Target, polyhydroxyalkanoic acid synthase from Dyella monticola (possibly a single domain of it): MPSIDIRRPHQLSSAEAHAVIDKVAARMREKFDVQTQWQNEALTFQRPGINGKIAINSDEIHVSAQLGMLLSPLKSMIEQEIRRKLDEHFG

Starting binder, an antibody Fv: VH: EVKLLESGPGLVAPSESLSITCTISGFSLSYLVVSWIRQPPGKGLEWLGVIFLIEIKLFNSLFKSRLSITRDNSKSQVFLEMDSLQTDDTAMYYCAKEEEEVYFQYWGQGTSVTVSS VL: EIVMTQSPKFMSTSIGDRVNITCKATQNIEDYLTWYQQKPGQSPQALIFLASKRFTGVPARFTGSGSGTDFTLTINNVKSEDLADYFCLQHYGDTYTFGSGTKLEIK

Co-folded model of the target and the binder:
């Protein structure tokens, strides 16, 4: 199964990291038609063929996702979009 | 039972545009991922592009500037538009449905397009 | 872009023979390769997926092997109905590339 694993160091407060992840989530909903849901310090994003989360750890943001074969061709596009939005806000 | 059927113009003049409709039946539209593939006479298969349910599209870079792929979920139809046709665009045009583990398990019968003066 | 080099382009064989058709990828595509058969006047039909798994209804005389960059479709005990063109497809990542095809003729 294709997978995504992105780790991004950060020095933001929890509130700041939450705000950035909300912007990433909005983009993911808009472009990839996923549903998103906060569960404490992790945001899940999922639809048929995509199942992932964005976790706030003390010193990094960890994005992990599993793709079904139907949406596996989107792996690079999803990775690039997440990295781009993270780069905009985490430097 | 899943069925795909292409419908196109048959004959197109050089420099004109091509429009082909793929009508799909026998499955749920919530998982509709459809590719367009063509086969010039006596030659191999060329993948043109794919449309995903979430309106994301990928195109073969050789054709990207000339292609548009759209869908109408209410009619269970996917559309291929190609601009600026030349004689080497003469081919059989297929739509094919992707499945979770099997790429292009279901193919239409194809529609023949001839580009000629 | 991943290029698939398929060989041979043409093959003439006899009923009962064993035939090998190869596809080579320009980079590692793991096992993300599908083999298709296209009989004259028909749409392509899938034979083998994930390099080695037969589709339901495909005779056991069709086998696929390989991983990474080198892949082989083997047809054992060739029958007259095997007259067709054969194609591989790589579907690794976000690109799709067909091999150029092999025309199998029966003597």
């Amino acid at each position: 199964m294709p997978s995504i694993d992105i780790r991004r160091p950060h020095q933001l407060s929890s509130a700041e990291a939450h705000a950035v992840i909300d912007k990433v989530a909005a983009r993911m909903r808009e472009k990839f038609d996923v549903q998103t849901q906060w569960q404490n310090e992790a945001l899940t994003f999922q639809r048929p063929g995509i199942n992932g989360k964005i976790a706030i750890n003390s010193d990094e943001i960890h994005v992990s996702a599993q793709l079904g074969m139907l949406l596996s061709p989107l792996k690079s596009m999803i990775e690039q979009e997440i990295r781009r939005k993270l780069d905009e806000h985490f430097g | 039972e899943v069925k795909l059927l292409e419908s196109g113009p048959g004959l197109v003049a050089p420099s004109e545009s091509l429009s082909i409709t793929c009508t799909i039946s026998g499955f749920s539209l919530s998982y509709l991922v459809v590719s367009w593939i063509r086969q010039p006479p006596g030659k191999g298969l060329e993948w043109l592009g794919v449309i995903f349910l979430i309106e994301i599209k990928l195109f073969n870079s050789l054709f990207k500037s000339r292609l548009s792929i759209t869908r109408d979920n209410s009619k269970s139809q996917v559309f291929l538009e190609m601009d600026s046709l030349q004689t080497d665009d003469t081919a059989m045009y297929y739509c094919a449905k992707e499945e979770e583990e099997v790429y292009f398990q279901y193919w239409g019968q194809g529609t023949s397009v001839t580009v000629s003066s | 872009e991943i290029v698939m080099t398929q060989s041979p382009k043409f093959m003439s064989t006899s009923i009962g023979d064993r035939v090998n058709i190869t596809c080579k990828a320009t980079q590692n595509i793991e096992d993300y390769l599908t083999w298709y058969q296209q009989k004259p006047g028909q749409s392509p039909q899938a034979l083998i997926f994930l390099a080695s798994k037969r589709f339901t209804g495909v005779p056991a005389r069709f086998t696929g092997s390989g991983s990474g960059t080198d892949f082989t479709l083997t047809i054992n005990n060739v029958k007259s109905e095997d007259l067709a063109d054969y194609f591989c497809l790589q579907h690794y990542g976000d690109t799709y590339t067909f091999g150029s095809g092999t025309k199998l003729e029966i003597k």

The site on the target included two largely helical stretches, Arg29 to Asp33 and Gly68 to Met77, together with Arg47, Pro48, Gly49 and the N-terminal Met1 and Pro2. Target residues carry no prefix here, whereas binder residues carry H: or L: for the heavy or light chain and are numbered sequentially along each chain.

All structures and binding outcomes were computed, and none was measured. Each trial made one or more replacements in the template, meaning the best design so far. The first template was the starting binder, which could not be placed on the target with confidence.

Trial 1 changed H:Glu98 to Leu in CDR-H3, which seemed, in the prediction, unfavorable to binding. The replacement exchanged a negative charge for a hydrophobic side chain. Neither version had a reliable pose, so no contacts could explain the result, and the template was kept.

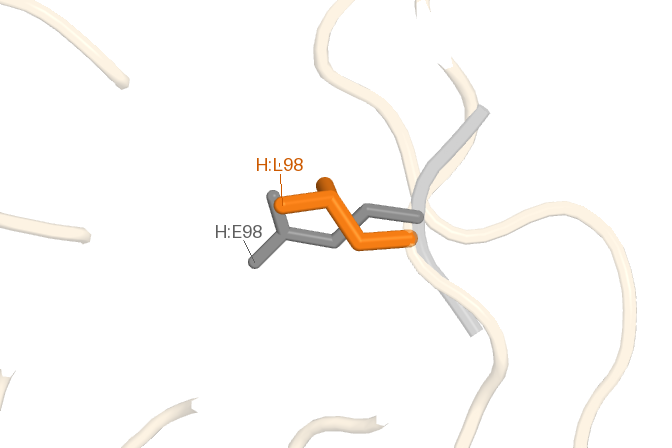
H:Glu98 to Leu, with the old binder laid onto the new pose, the old side chain gray and the new one orange; target residues, blue in close-ups, are too distant to be drawn here. Dashes in these pictures mark polar contacts in a single prediction; the text goes by what most predictions agree on, which may be fewer bonds.

Trial 2 changed H:Ile54 to Lys, H:Tyr103 to Gly and L:Gly93 to Ser. With these acquired, the complex was expected to be less stable. CDR-H2 gained a charge, CDR-H3 lost an aromatic ring and CDR-L3 lost a flexible glycine. The binding mode remained uncertain, and the set was dropped.

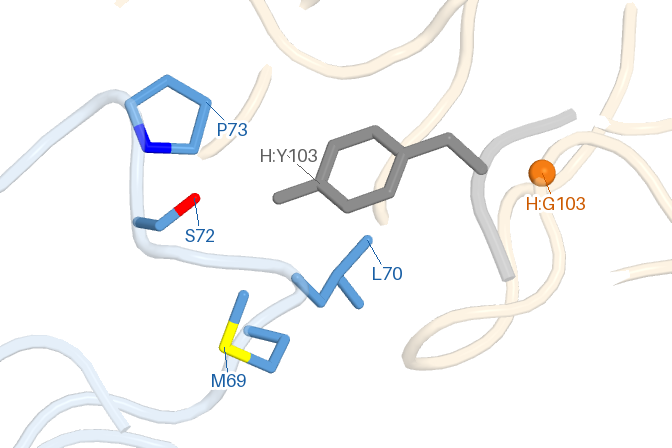
H:Tyr103 to Gly, with target Met69, Leu70, Ser72 and Pro73.

Trial 3 changed H:Ile54 to Phe, L:Tyr32 to Arg, L:Gly93 to Trp and L:Tyr96 to Val. Judged against the template, these diminished predicted binding. Redistributing aromatic rings among CDR-H2, CDR-L1 and CDR-L3 produced no trustworthy interface to interpret, and the template stood.

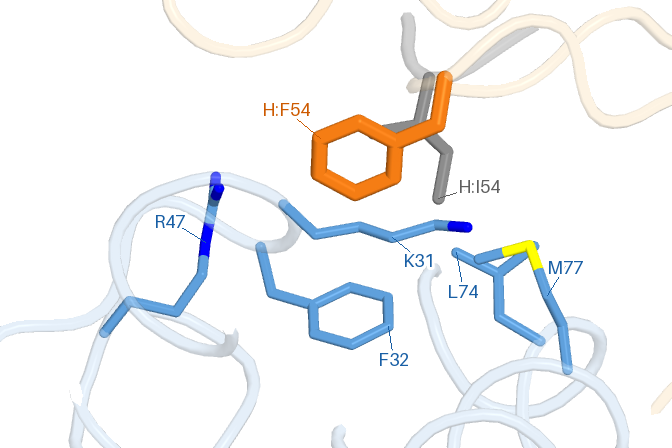
H:Ile54 to Phe, with the old binder laid onto the new pose near target Lys31, Phe32, Arg47, Leu74 and Met77.

Trial 4 changed H:Val33 to Pro, H:Leu53 to Arg and H:Tyr103 to Trp, and the computed outcome was negative for binding. CDR-H1 received a backbone constraint, CDR-H2 a positive charge and CDR-H3 a larger ring. Without a dependable pose the cause stayed unknown, and none was retained.

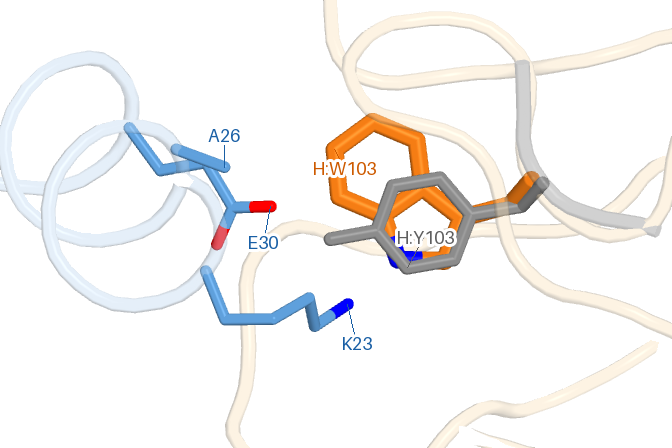
H:Tyr103 to Trp, with the old binder laid onto the new pose near target Lys23, Ala26 and Glu30.

Trial 5 changed H:Tyr31 to Asp, H:Phe52 to Tyr and L:Gly93 to Asp. Carrying these, the modelled complex appeared less stable than the template's. They added carboxylates to already acidic binding loops and a hydroxyl to CDR-H2. The binder's placement was still unresolved, and the template remained.

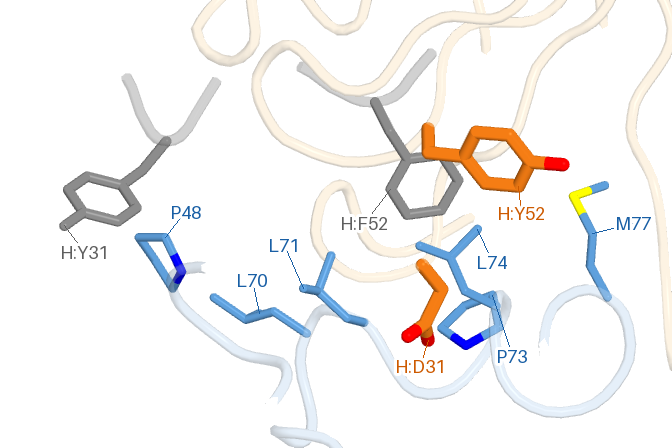
H:Phe52 to Tyr and H:Tyr31 to Asp, with target Pro48, Leu70, Leu71, Pro73, Leu74 and Met77.

Trial 6 changed H:Ile56 to Glu, H:Glu99 to Asn, H:Glu100 to Tyr and L:Gly93 to Ser. Under these replacements, the predicted interface became weaker. Negative charge left CDR-H3 and appeared at a hydrophobic position in CDR-H2. No reliable contacts showed why this hurt, and the variant was set aside.

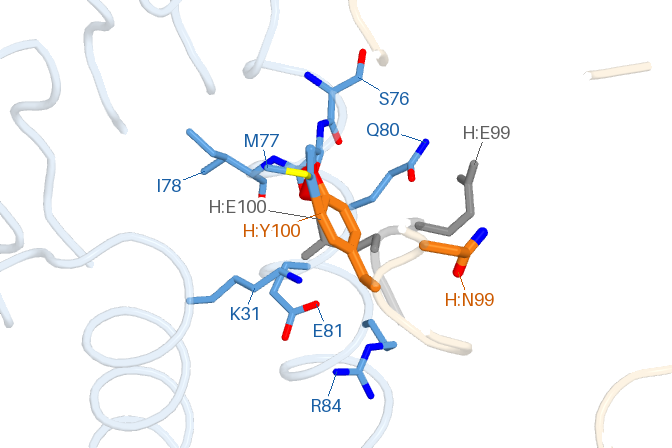
H:Glu100 to Tyr and H:Glu99 to Asn, with the old binder laid onto the new pose near target residues including Lys31, Met77, Glu81 and Arg84.

Trial 7 changed H:Phe52 to Leu, H:Leu58 to Trp, L:His91 to Pro and L:Tyr96 to Met. Placed in the template, they seemed unfavorable to predicted binding. Aromatic bulk moved within CDR-H2, and CDR-L3 lost polar groups. Again no clear pose emerged, and the template was unchanged.

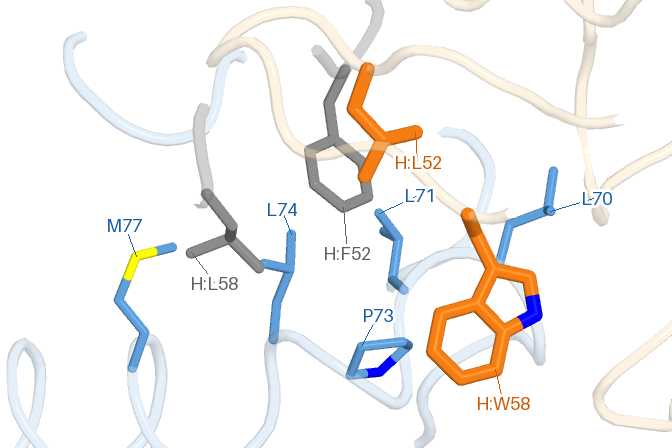
H:Phe52 to Leu and H:Leu58 to Trp, with target Leu70, Leu71, Pro73, Leu74 and Met77.

Trial 8 changed H:Leu53 to Phe, H:Glu98 to Leu and L:His91 to Gln. Once the binder acquired these, the complex was predicted to be more stable. A credible pose now appeared, in which H:Phe53 of CDR-H2 lay against Asp33, Arg47 and Leu71, H:Leu98 met Leu70, and L:Gln91 of CDR-L3 touched Met69.

A flat ring can rest against both an arginine and a leucine, and leucine is a more natural neighbor for Leu70 than a carboxylate is. Yet H:Glu98 to Leu alone had been unfavorable in trial 1, so the gain apparently needed at least one of its companions. All three entered the template.

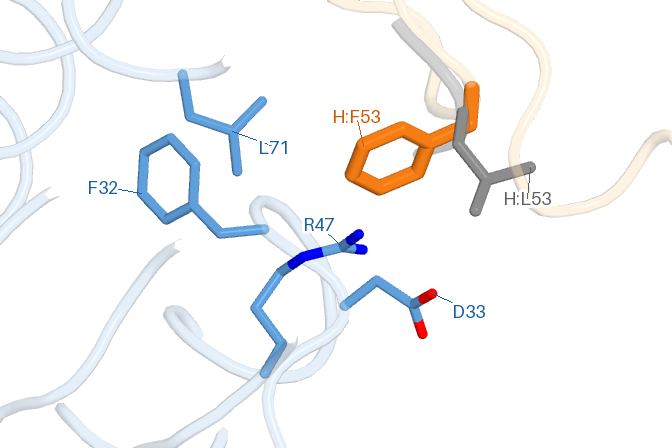
H:Leu53 to Phe, with target Phe32, Asp33, Arg47 and Leu71.

Trial 9 changed H:Phe52 to Met, H:Phe53 to Leu, H:Leu58 to Ala and L:Tyr32 to Glu. Relative to the template, they greatly diminished predicted binding, and the defined pose was lost. In the template, H:Phe52 had covered Leu71 and Leu74, H:Phe53 had spanned Asp33, Arg47 and Leu71, H:Leu58 had met Pro73 and Leu74, and L:Tyr32 had rested on Met1 and Pro2. Stripping so much nonpolar surface at once probably undid the fit, although no single replacement could be blamed. The template was kept.

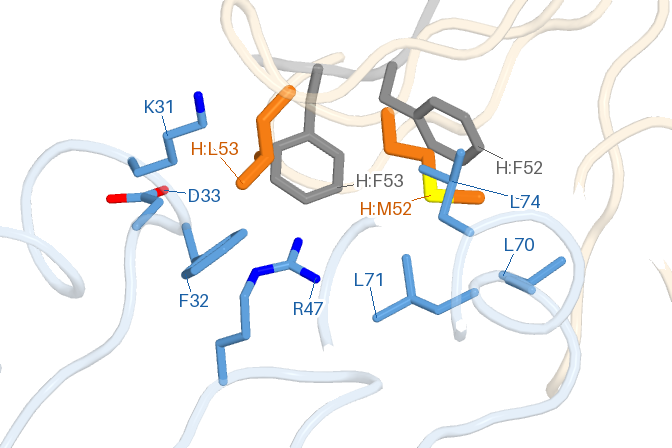
H:Phe52 to Met and H:Phe53 to Leu, with target Lys31, Phe32, Asp33, Arg47, Leu70, Leu71 and Leu74.

Trial 10 changed H:Ile54 to Lys in CDR-H2, and the computed outcome was strongly positive for binding. The isoleucine had leaned on Lys31 and Phe32. The lysine instead lay against Glu30 and Asp33 and formed a hydrogen bond to the Glu30 backbone, while neighboring H:Phe53 gained contact with Leu74.

A long, positively charged side chain plausibly suited this acidic edge of the site. The same replacement had been part of the losing set in trial 2, where its companions or the lack of a settled pose may have hidden its value. Here it stood alone, and it was carried forward.

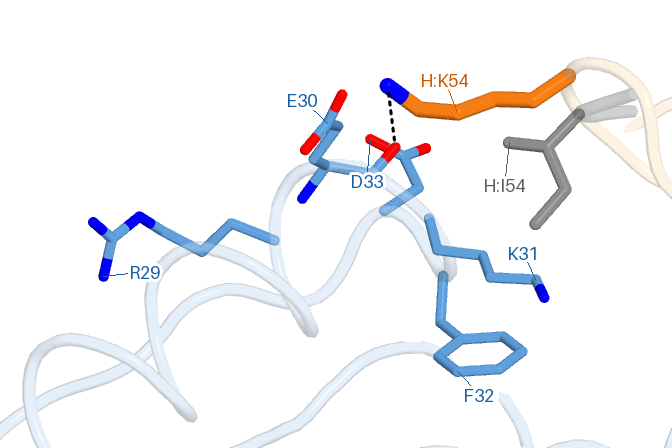
H:Ile54 to Lys, with target Arg29, Glu30, Lys31, Phe32 and Asp33.

Trial 11 changed L:Phe55 to Asn in CDR-L2. Carrying it, the modelled complex appeared far less stable than the template's. Neither side chain made a lasting contact with the target, so the effect was presumably indirect. H:Glu100 lost its hydrogen bond to the Met69 backbone, H:Tyr103 lost its packing against Met69, and H:Phe53 left Leu74. New contacts of H:Ile56 with Lys31 and H:Val102 with Met69 evidently did not compensate. The ring may have braced CDR-H3 from behind, and it stayed in the template.

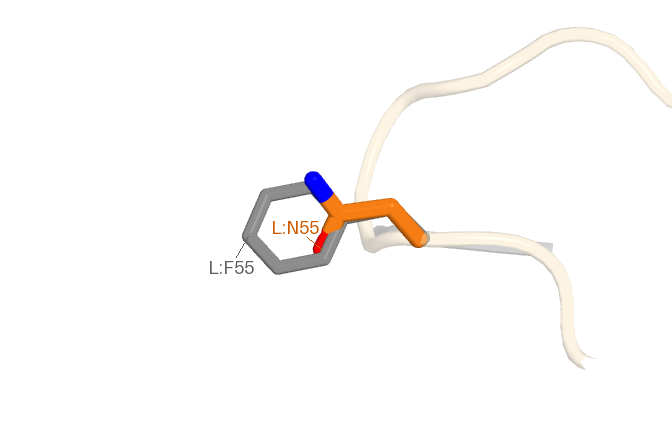
L:Phe55 to Asn, with the old binder laid onto the new pose and no target residue near enough to be drawn.

Trial 12 changed H:Phe53 to Leu, H:Lys54 to Gln, H:Tyr103 to Arg and L:Tyr96 to Leu. Under these, the predicted interface became much weaker. H:Phe53 had reached Phe32, Asp33, Arg47, Leu71 and Leu74, whereas leucine kept only Phe32. H:Gln54 let go of Glu30 and Asp33, and H:Arg103 reproduced neither the tyrosine's packing against Met69 and Leu70 nor its hydrogen bond to the Met69 backbone. L:Leu96 still met Pro73.

Despite some new contacts elsewhere, the lost heavy-chain rings and positive charge were the likely cost, in unknown proportions. The set was discarded.

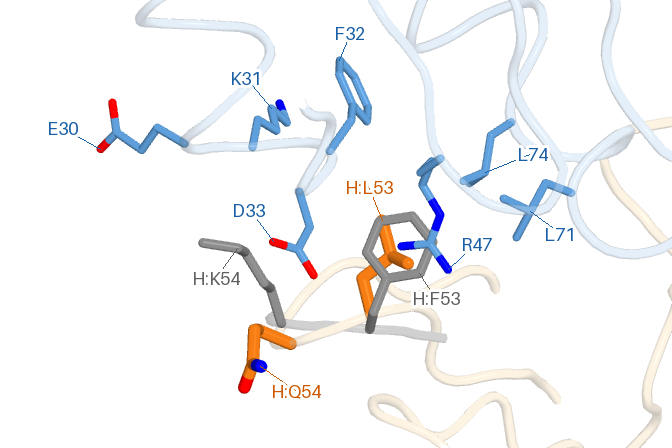
H:Phe53 to Leu and H:Lys54 to Gln, with target Glu30, Lys31, Phe32, Asp33, Arg47, Leu71 and Leu74.

Trial 13 changed H:Phe52 to Tyr, H:Val102 to Pro, L:Tyr32 to Ile and L:Gly93 to Ser. In the template, they seemed favorable to predicted binding. H:Tyr52 kept Leu71 and Leu74, exchanged Pro73 for Leu70, and hydrogen-bonded to the Leu70 backbone. L:Tyr32 had touched Pro2 and Met69 and bonded to the Met1 backbone. Its successor L:Ile32 nestled against Met1 and Met69, while L:Glu30 took up a bond to that backbone. H:Pro102, like the valine, made no persistent contact, and L:Ser93 only grazed Pro73. Elsewhere, H:Ile56 gained Lys31, H:Phe53 lost Leu74 and H:Leu58 lost Pro73.

Adding a hydrogen bond while preserving a ring was one plausible benefit, and stiffening CDR-H3 with proline was another. Neither was isolated, and H:Tyr52 had also appeared in the losing set of trial 5. All four replacements joined the template.

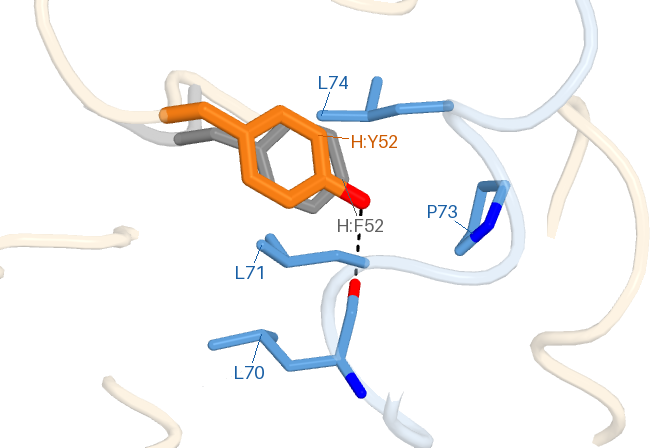
H:Phe52 to Tyr, with target Leu70, Leu71, Pro73 and Leu74.

Trial 14 changed H:Tyr31 to Glu, L:Ile32 to Val and L:Thr34 to Ser. With these in place, the complex was expected to be about as stable as before. In CDR-H1, packing against Pro48 gave way to a salt bridge with Arg47, but the new carboxylate also sat near the like-charged Asp33. L:Val32 touched Pro2 and Ser72 instead of the methionines, and L:Ser34 lost the threonine's faint contact with Met69.

Meanwhile, H:Val33 and H:Leu98 left Leu70, L:Phe55 reached Met69, and the bond to Met1 passed from L:Glu30 to L:Asp31. Gains and losses may have cancelled, and the template was retained.

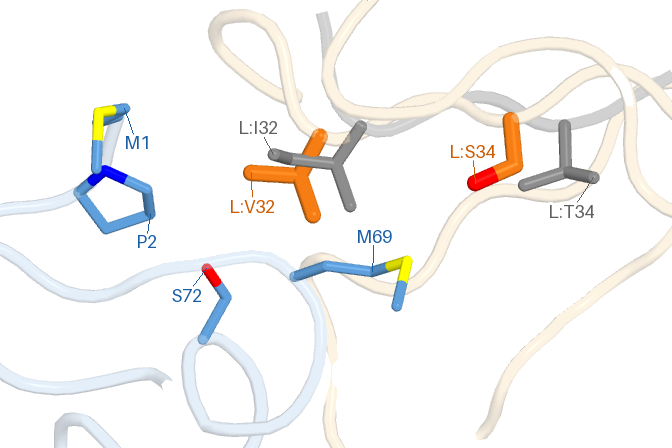
L:Ile32 to Val and L:Thr34 to Ser, with target Met1, Pro2, Met69 and Ser72.

Trial 15 changed L:Asp94 to Ser in CDR-L3. Judged against the template, it made essentially no difference to predicted binding. Both side chains merely brushed Pro73, which suggested that the charge at this peripheral position mattered little. The aspartate stayed.

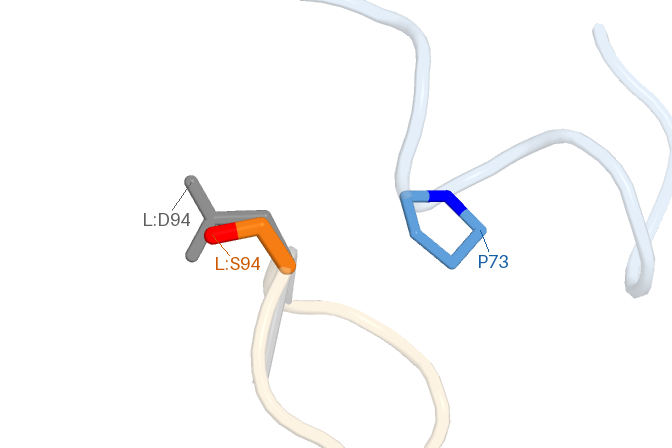
L:Asp94 to Ser, with target Pro73.

Trial 16 changed H:Tyr31 to Phe, H:Leu58 to Tyr, L:Ile32 to Trp and L:Tyr92 to Arg, and the computed outcome was strongly negative for binding. The binder shifted on the target. H:Phe31 met Arg47 instead of Pro48, H:Tyr58 met Met77 instead of Leu74, and L:Trp32 lay on Lys75 and Ser76, away from Met1 and Met69. L:Arg92 only skimmed Ser76 and Gln80, whereas the tyrosine had rested on Pro2. H:Tyr52 also lost its packing against Leu70, and L:Glu30 released the N-terminus. The larger rings may not have fitted the earlier pose, though the new charge could also have contributed. The template was kept.

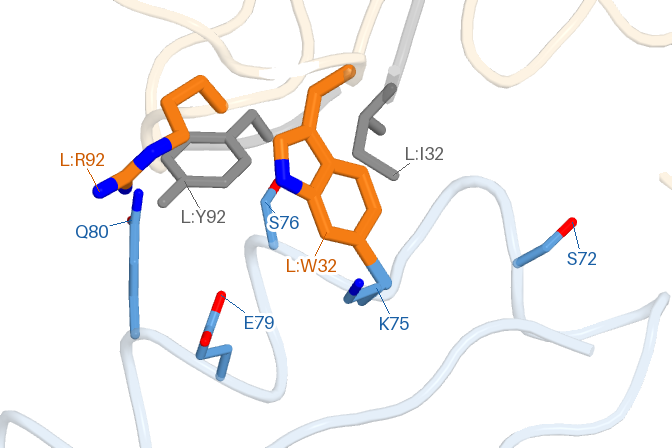
L:Ile32 to Trp and L:Tyr92 to Arg, with the old binder laid onto the new pose near target Ser72, Lys75, Ser76, Glu79 and Gln80.

The best design overall was the one from trial 13: VH: EVKLLESGPGLVAPSESLSITCTISGFSLSYLVVSWIRQPPGKGLEWLGVIYFKEIKLFNSLFKSRLSITRDNSKSQVFLEMDSLQTDDTAMYYCAKLEEEPYFQYWGQGTSVTVSS VL: EIVMTQSPKFMSTSIGDRVNITCKATQNIEDILTWYQQKPGQSPQALIFLASKRFTGVPARFTGSGSGTDFTLTINNVKSEDLADYFCLQQYSDTYTFGSGTKLEIK

It differed from the start by H:Tyr52, H:Phe53, H:Lys54, H:Leu98, H:Pro102, L:Ile32, L:Gln91 and L:Ser93. Its predicted binding was far better than the starting binder's, and its interface was modelled with moderate confidence.

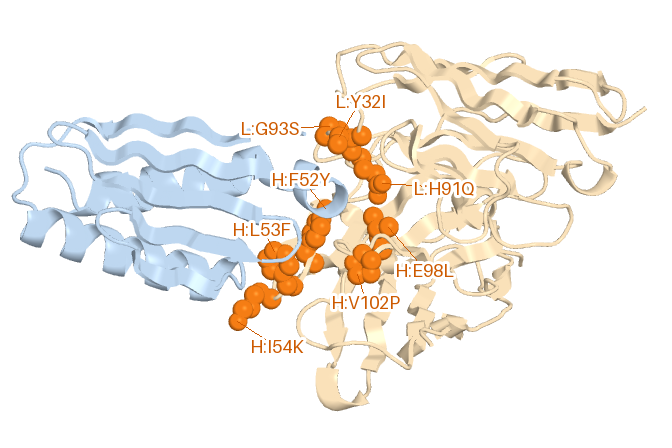
The whole final complex, with the target pale blue, the binder pale orange and side chains that differ from the start as orange spheres.

Taken together, the predictions favored a binder that covered the target's hydrophobic stretch from Met69 to Leu74 and hydrogen-bonded to its exposed backbone. Aromatic H:Tyr52 and H:Phe53 lay over Leu71, with H:Phe53 extending to Phe32 and Arg47. Aliphatic H:Val33 and H:Leu98 met Leu70, and H:Ile56 and H:Leu58 met Leu74. H:Tyr103, L:Ile32, L:Phe49 and L:Leu50 gathered around Met69, while L:Tyr92 and L:Tyr96 rested on Pro2 and Pro73. The backbone bonds came from H:Tyr52 to Leu70, H:Glu100 to Met69 and Leu70, and L:Glu30 to Met1.

The clearest single-position preferences were for positively charged H:Lys54 at the acidic edge, where it finally kept only its contact with Asp33, and for aromatic L:Phe55 behind the interface. The predictions disfavored a small polar residue in place of that ring, sets that removed the rings of H:Tyr52's position, H:Phe53 or H:Tyr103, and a set that put bulky aromatics in place of H:Leu58 and L:Ile32.